The target is the cytochrome c-type biogenesis protein H Ig-like domain-containing protein from Halobacteriovoraceae.

Target sequence: MNIIKLSILSVIMYAAFSVQAESLSGIVNIKGKVPKGTLYIFAKKFGSAMPMPLAVQRIESPKYPVKFMLDESKKMIPSIPFKGPFVIVARISPSGSAMDKTGVEVKTSKPISLGAKDIQLTLIGNQ

Starting minibinder sequence: MIEELEEKYEKYKKKFKELGISEEEFDEFYKYLKEDKNPKIKKILLELIFYDMEEEFPEEIKEIL

Co-folded model of the target and the binder:
Amino acid sequence: MNIIKLSILSVIMYAAFSVQAESLSGIVNIKGKVPKGTLYIFAKKFGSAMPMPLAVQRIESPKYPVKFMLDESKKMIPSIPFKGPFVIVARISPSGSAMDKTGVEVKTSKPISLGAKDIQLTLIGNQ
Amino acid sequence: MIEELEEKYEKYKKKFKELGISEEEFDEFYKYLKEDKNPKIKKILLELIFYDMEEEFPEEIKEIL
Repeated sequence: MNIIKLSILSVIMYAAFSVQAESLSGIVNIKGKVPKGTLYIFAKKFGSAMPMPLAVQRIESPKYPVKFMLDESKKMIPSIPFKGPFVIVARISPSGSAMDKTGVEVKTSKPISLGAKDIQLTLIGNQ
Repeated sequence: MIEELEEKYEKYKKKFKELGISEEEFDEFYKYLKEDKNPKIKKILLELIFYDMEEEFPEEIKEIL
């Protein structure tokens, strides 16, 4: 067996491994009556009064539970790093606009690190 | 809409800094807004930002969208 061929194969394997995207994933559920509308699931930087939104997933007709994944492919501004700690927000917009204040939203309360899985968010509506 | 934001660059840079967005983050945001691509994502980005801005933000900022 050629030792040089084994070394080349190992390097290729490492390169492939290093391409994996870092992400945030979880589930959005509801409790009570939540209005119909567009669901926005997005990440903001934790610790600022108005942190820049970093990544978003938009779902026009959500069917709960909604699985989500925020990664580099969902970044809003490509040149701003997708790094934590994060706040994850789920917001229902009855009008479809992401600035609609008539809907329902929920946020994570503790800082979320990049790579977090099984993030649980529950939109609580009217009874 | 983006053209009006470019005309008000210094005003918005100062306002965003007061609300916790660094000058470096604002400059990357501003640079991205000037690029002629991703108009739907940019609209969502602006709507998310304006949601977090207080409701007393002037109506002319809403019209930038």

All structures and outcomes described here come from computation, and none reflects a laboratory measurement.

The binder change Tyr51Arg leaves predicted binding essentially unchanged. In helix 3, Tyr51 lies against target Arg91, Met99, Asp100 and Lys101, and its backbone hydrogen-bonds to Lys101. Arginine keeps most of the packing and forms a salt bridge with target Glu105, a gain perhaps offset by the lost hydrogen bond and the nearby positive charge of Arg91. The starting design remains the baseline.

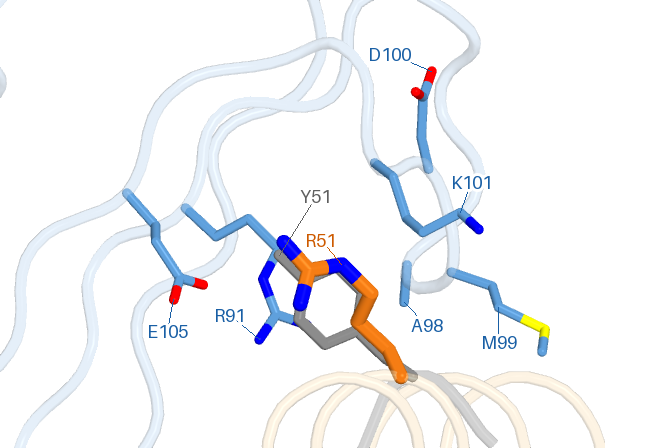
Tyr51Arg beside target Arg91, Met99, Lys101 and Glu105, with the old side chain gray, the new one orange and target residues blue. Only one of the repeated predictions is pictured each time, with dashes for its possible hydrogen bonds; some don't hold up in repeat predictions, and the text doesn't count them.

Leu45Arg is predicted to be tolerated, without advantage. The helix 3 leucine touches target Pro53, Met76 and Ile77. Arginine retains the latter two, plausibly through its aliphatic stem, while the binder shifts and its Glu28 trades a hydrogen bond to target Ser79 for a salt bridge with Lys45. The baseline stands.

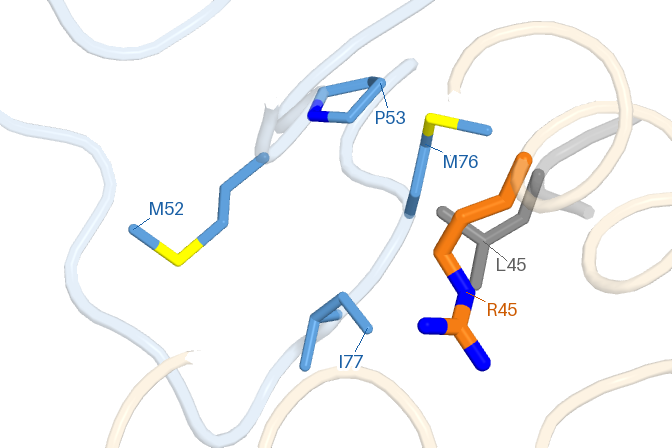
Leu45Arg with target Met52, Pro53, Met76 and Ile77.

With Glu47Leu, predicted binding is sharply reduced. Glu47, in helix 3, rests along the target loop from Ser97 to Met99, hydrogen-bonding to Ser97 and the Ala98 backbone. A leucine side chain can form neither bond, which may be why the mutant cannot be placed reliably on the target.

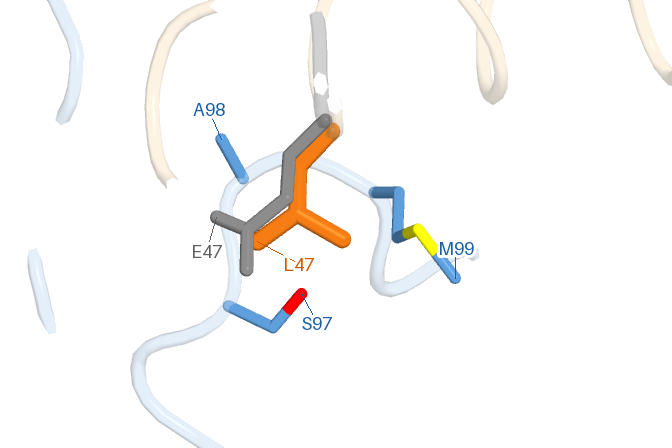
Glu47Leu superimposed on the baseline pose, beside target Ser97, Ala98 and Met99.

Glu25Val/Tyr32Glu/Glu55Trp underperforms badly in silico. In the baseline's helix 2, Glu25 only grazes the target, whereas Tyr32 covers target Met76, Ile77 and Pro78 and hydrogen-bonds to the Met76 backbone. Binder loop residue Glu55 pairs with target Lys101. Placing a charge against a nonpolar patch and removing a salt bridge could both hurt, but the mutant's pose is uncertain and the effects cannot be separated.

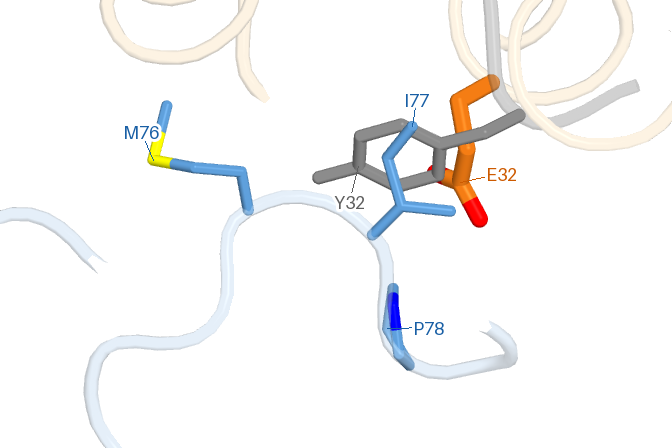
Tyr32Glu with target Met76, Ile77 and Pro78.

The Glu47Thr mutant is far less likely to bind, by the model. No dependable complex emerges. Threonine can form hydrogen bonds, but it is uncharged and probably too short to reach target Ser97 and Ala98 as glutamate does.

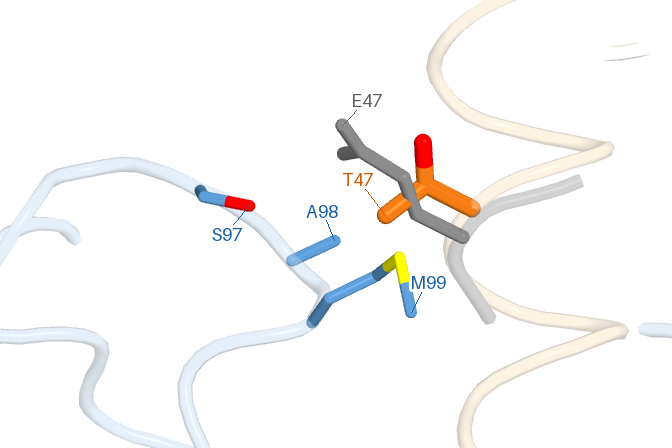
Glu47Thr facing target Ser97, Ala98 and Met99.

Ile44Phe/Tyr51Glu is predicted to be very damaging. Ile44, in helix 3, fits against target Tyr40 and Met76, where a rigid ring may be too bulky. Glutamate at binder position 51 removes the aromatic surface lying on target Arg91 and Met99 and could bring like charge near Asp100. Without a trustworthy pose, either explanation remains open.

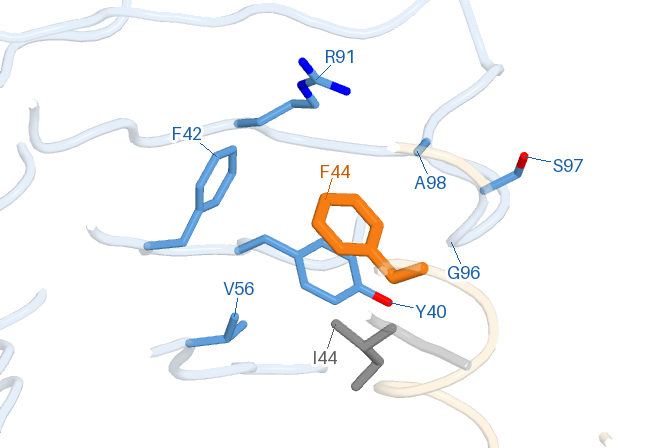
Ile44Phe among target Tyr40, Phe42, Val56 and Ala98.

For Phe29Trp/Lys40Asn/Glu47Ile, predicted binding falls steeply, and the binder's placement is unresolved. Phe29 in helix 2 normally meets target Met52 and Ile77, while Lys40 in helix 3 has no consistent partner. The earlier mutants point to the loss of Glu47's hydrogen bonds, although the larger ring at position 29 may contribute.

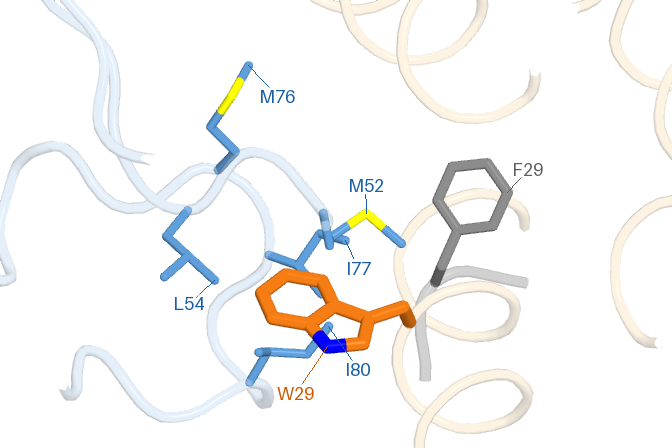
Phe29Trp overlaid on the baseline pose, near target Met52, Met76 and Ile77.

Tyr32Lys/Met53Tyr is predicted to be severely harmful. Lysine replaces the ring covering target Met76 to Pro78 with a flexible, charged chain, and tyrosine enlarges a helix 3 residue that touches target Met50. Either could disturb nonpolar packing, but there is no credible complex to inspect.

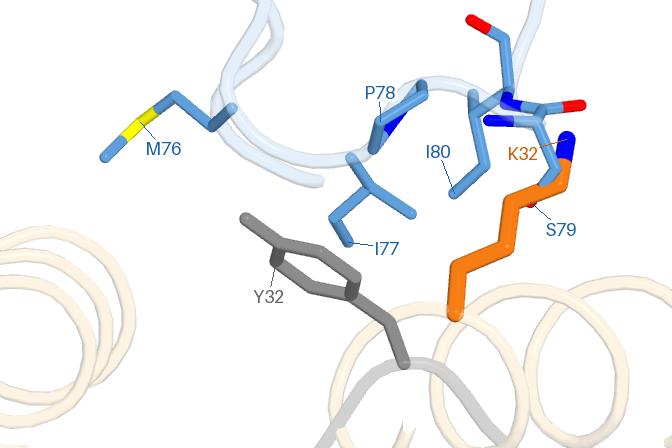
Tyr32Lys overlaid on the baseline pose, along target Met76 to Ile80.

Glu47Ile alone greatly reduces predicted binding. It leaves no well-defined pose, so this change would suffice to explain the triple mutant that contained it. Like leucine, isoleucine offers no hydrogen-bond acceptor to target Ser97 or Ala98, and hydrophobic contact appears to be a poor substitute.

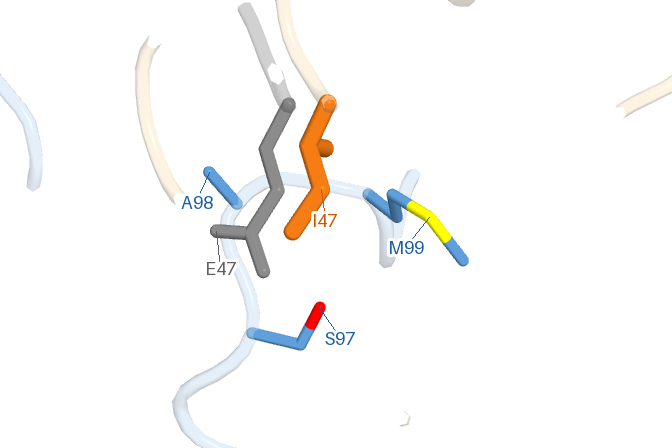
Glu47Ile next to target Ser97, Ala98 and Met99.

By the model, Glu47Lys/Leu48Met is much less likely to bind. Lysine turns the acceptor facing the target's Ser97 loop into a positively charged donor, the likelier cause. Leu48, in helix 3, nestles among target Phe42, Pro53, Met76 and Ala98, and the uncertain pose leaves methionine's fit there unknown.

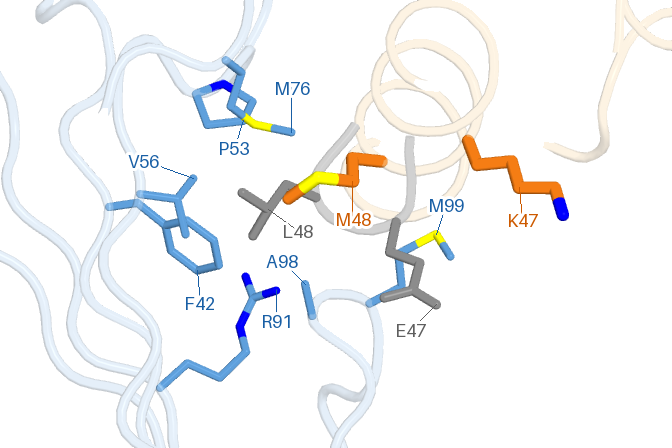
Glu47Lys/Leu48Met with target Phe42, Pro53, Met76, Ala98 and Met99.

Tyr32Ile/Ile41Tyr is predicted to be harmless, though no better than the baseline. Ile32 gives up the hydrogen bond to the target's Met76 backbone and settles against Met52 and Ile77. In helix 3, Tyr41 preserves isoleucine's contact with Met76 and supplies a backbone bond of its own, so the changes may compensate for each other. Neither is carried forward.

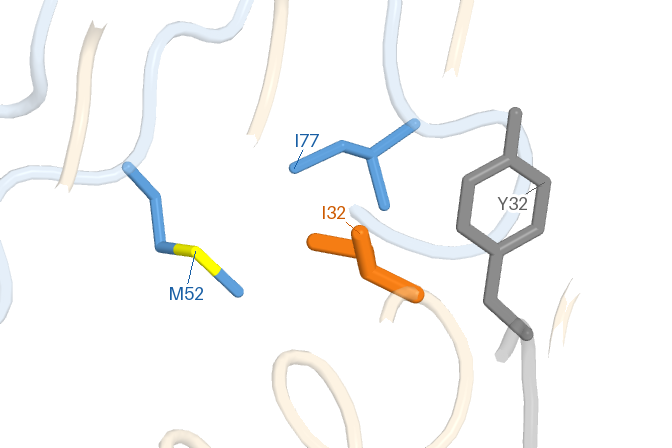
Tyr32Ile near target Met52 and Ile77, with the old binder superimposed on the new pose.

In silico, Phe29Trp/Glu47Trp/Asp52Tyr underperforms by a wide margin and finds no convincing pose. It enlarges the ring beside target Met52 and removes two helix 3 carboxylates: Glu47, with its hydrogen bonds, and Asp52, with its salt bridge to target Lys44. Losing Glu47 could account for the result, so the importance of Asp52 remains unsettled.

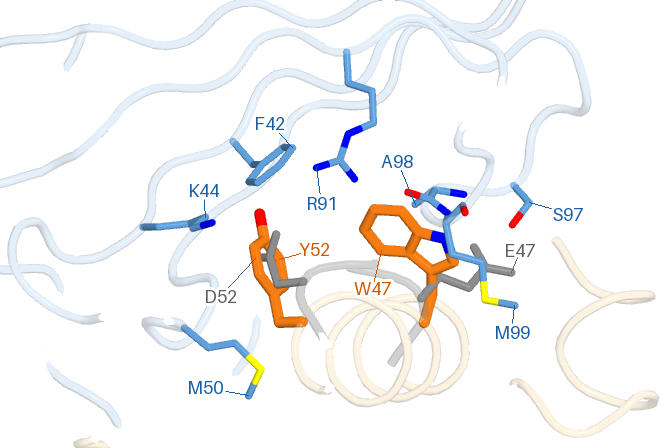
Glu47Trp/Asp52Tyr placed on the baseline pose, with target Lys44, Arg91 and Ser97 to Met99.

Predicted binding is about the same after Glu28Leu/Ile49Phe. In helix 2, Leu28 keeps glutamate's contact with target Ile80 but loses the hydrogen bond to Ser79, which therefore seems dispensable. In helix 3, Ile49 touches target Met50, Met52 and Pro53, whereas phenylalanine touches Met50 and Pro51, exchanging one nonpolar fit for another. The starting design is still the baseline.

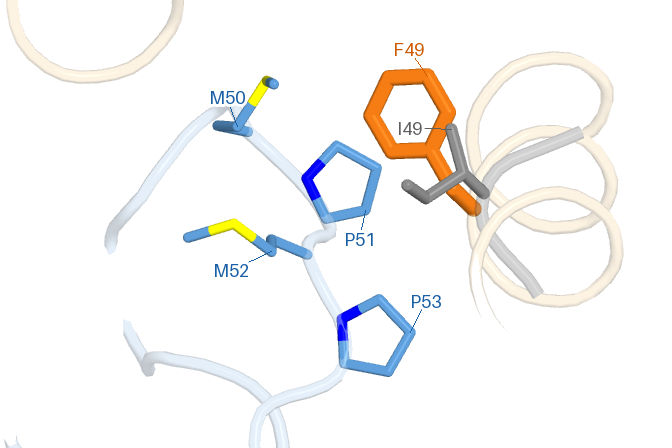
Ile49Phe against target Met50, Pro51, Met52 and Pro53.

Gly20Glu/Ile41Lys/Ile49Met improves predicted binding and becomes the baseline. Lys41 maintains contact with target Met76 and adds a hydrogen bond to the Lys75 backbone. Met49 exchanges target Pro53 for Pro51 while keeping Met50 and Met52, its flexible chain perhaps suiting this loop. Binder loop position 20 stays at the fringe of the interface. The gain comes although binder Tyr32 loses its hydrogen bond, and no single change can be credited.

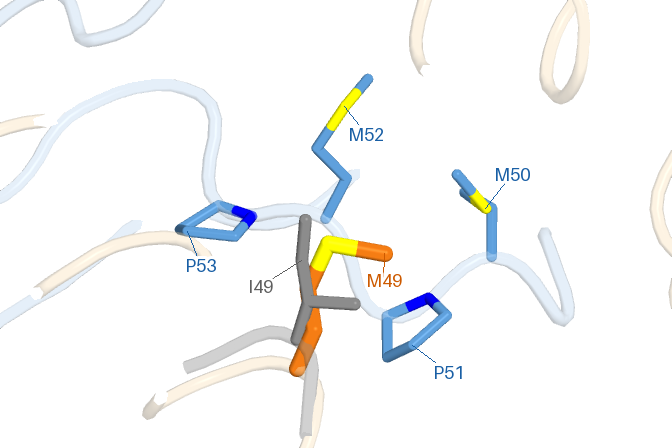
Ile49Met against target Met50, Pro51, Met52 and Pro53.

Ile21Met outperforms that baseline in silico and is retained. This binder loop residue moves from target Ala49 and Met50 to Met50 and Met52. Nearby, binder Phe16 and Leu19 now meet target Pro51, and Leu19 forms a backbone-to-backbone hydrogen bond with Met50, though binder Glu25 loses its bond to target Ser48. The unbranched side chain may let the two backbones settle together.

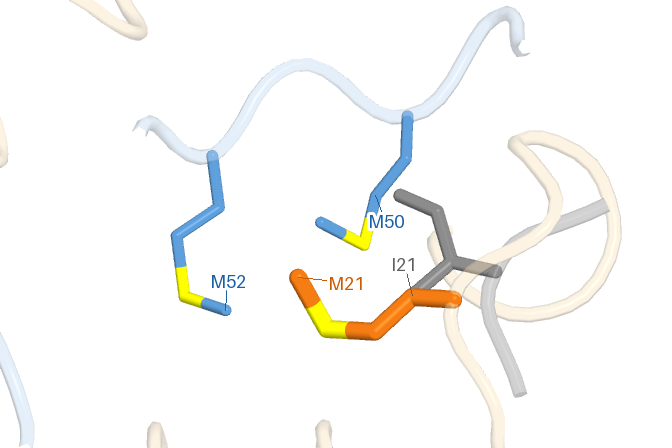
Ile21Met beside target Met50 and Met52, with the old binder superimposed on the new pose.

Tyr32Phe/Leu48Ile is predicted to be advantageous and joins the baseline. Phe32 keeps the contact with target Ile77 while shedding a hydroxyl that no longer bonds to the target. Ile48 meets the same target residues that leucine does in the preceding baseline: Phe42, Pro53, Val56 and Ala98. Binder Glu47 regains a hydrogen bond to target Ser97 that had lapsed, but the changed residues' own contacts do not explain the gain.

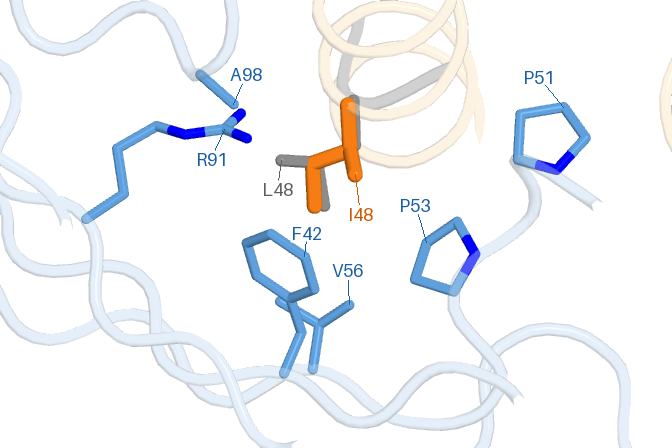
Leu48Ile among target Phe42, Pro53, Val56 and Ala98.

The best design overall carries Gly20Glu/Ile21Met/Tyr32Phe/Ile41Lys/Leu48Ile/Ile49Met. Its predicted binding is greatly improved over the start, and its interface is modelled with confidence.

Final sequence: MIEELEEKYEKYKKKFKELEMSEEEFDEFYKFLKEDKNPKKKKILLEIMFYDMEEEFPEEIKEIL

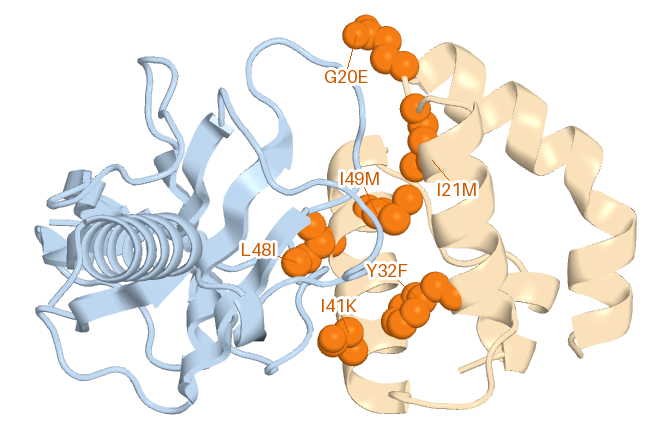
The final complex, with the target pale blue, the binder pale orange and side chains that differ from the start as orange spheres.

Above all, the predictions favor glutamate at binder position 47, hydrogen-bonded to the target's Ser97–Ala98 loop. Around it they favor nonpolar side chains: aliphatic residues at 44, 45 and 48 against target Tyr40, Phe42, Pro53 and Met76, methionines at 21 and 49 along the Met50–Met52 loop, and phenylalanines at 29 and 32 against Ile77. In the best model, binder Lys41 bonds to the target's Lys75 backbone, Tyr51 lies over target Arg91 and Lys101, and Asp52 pairs with target Lys44 and Arg91. Of the adopted changes, only Met21 is supported in isolation.

The clearest thing to avoid is replacing Glu47. Charge at binder position 32 and glutamate at 51 also look unfavorable, though that evidence comes only from combined changes.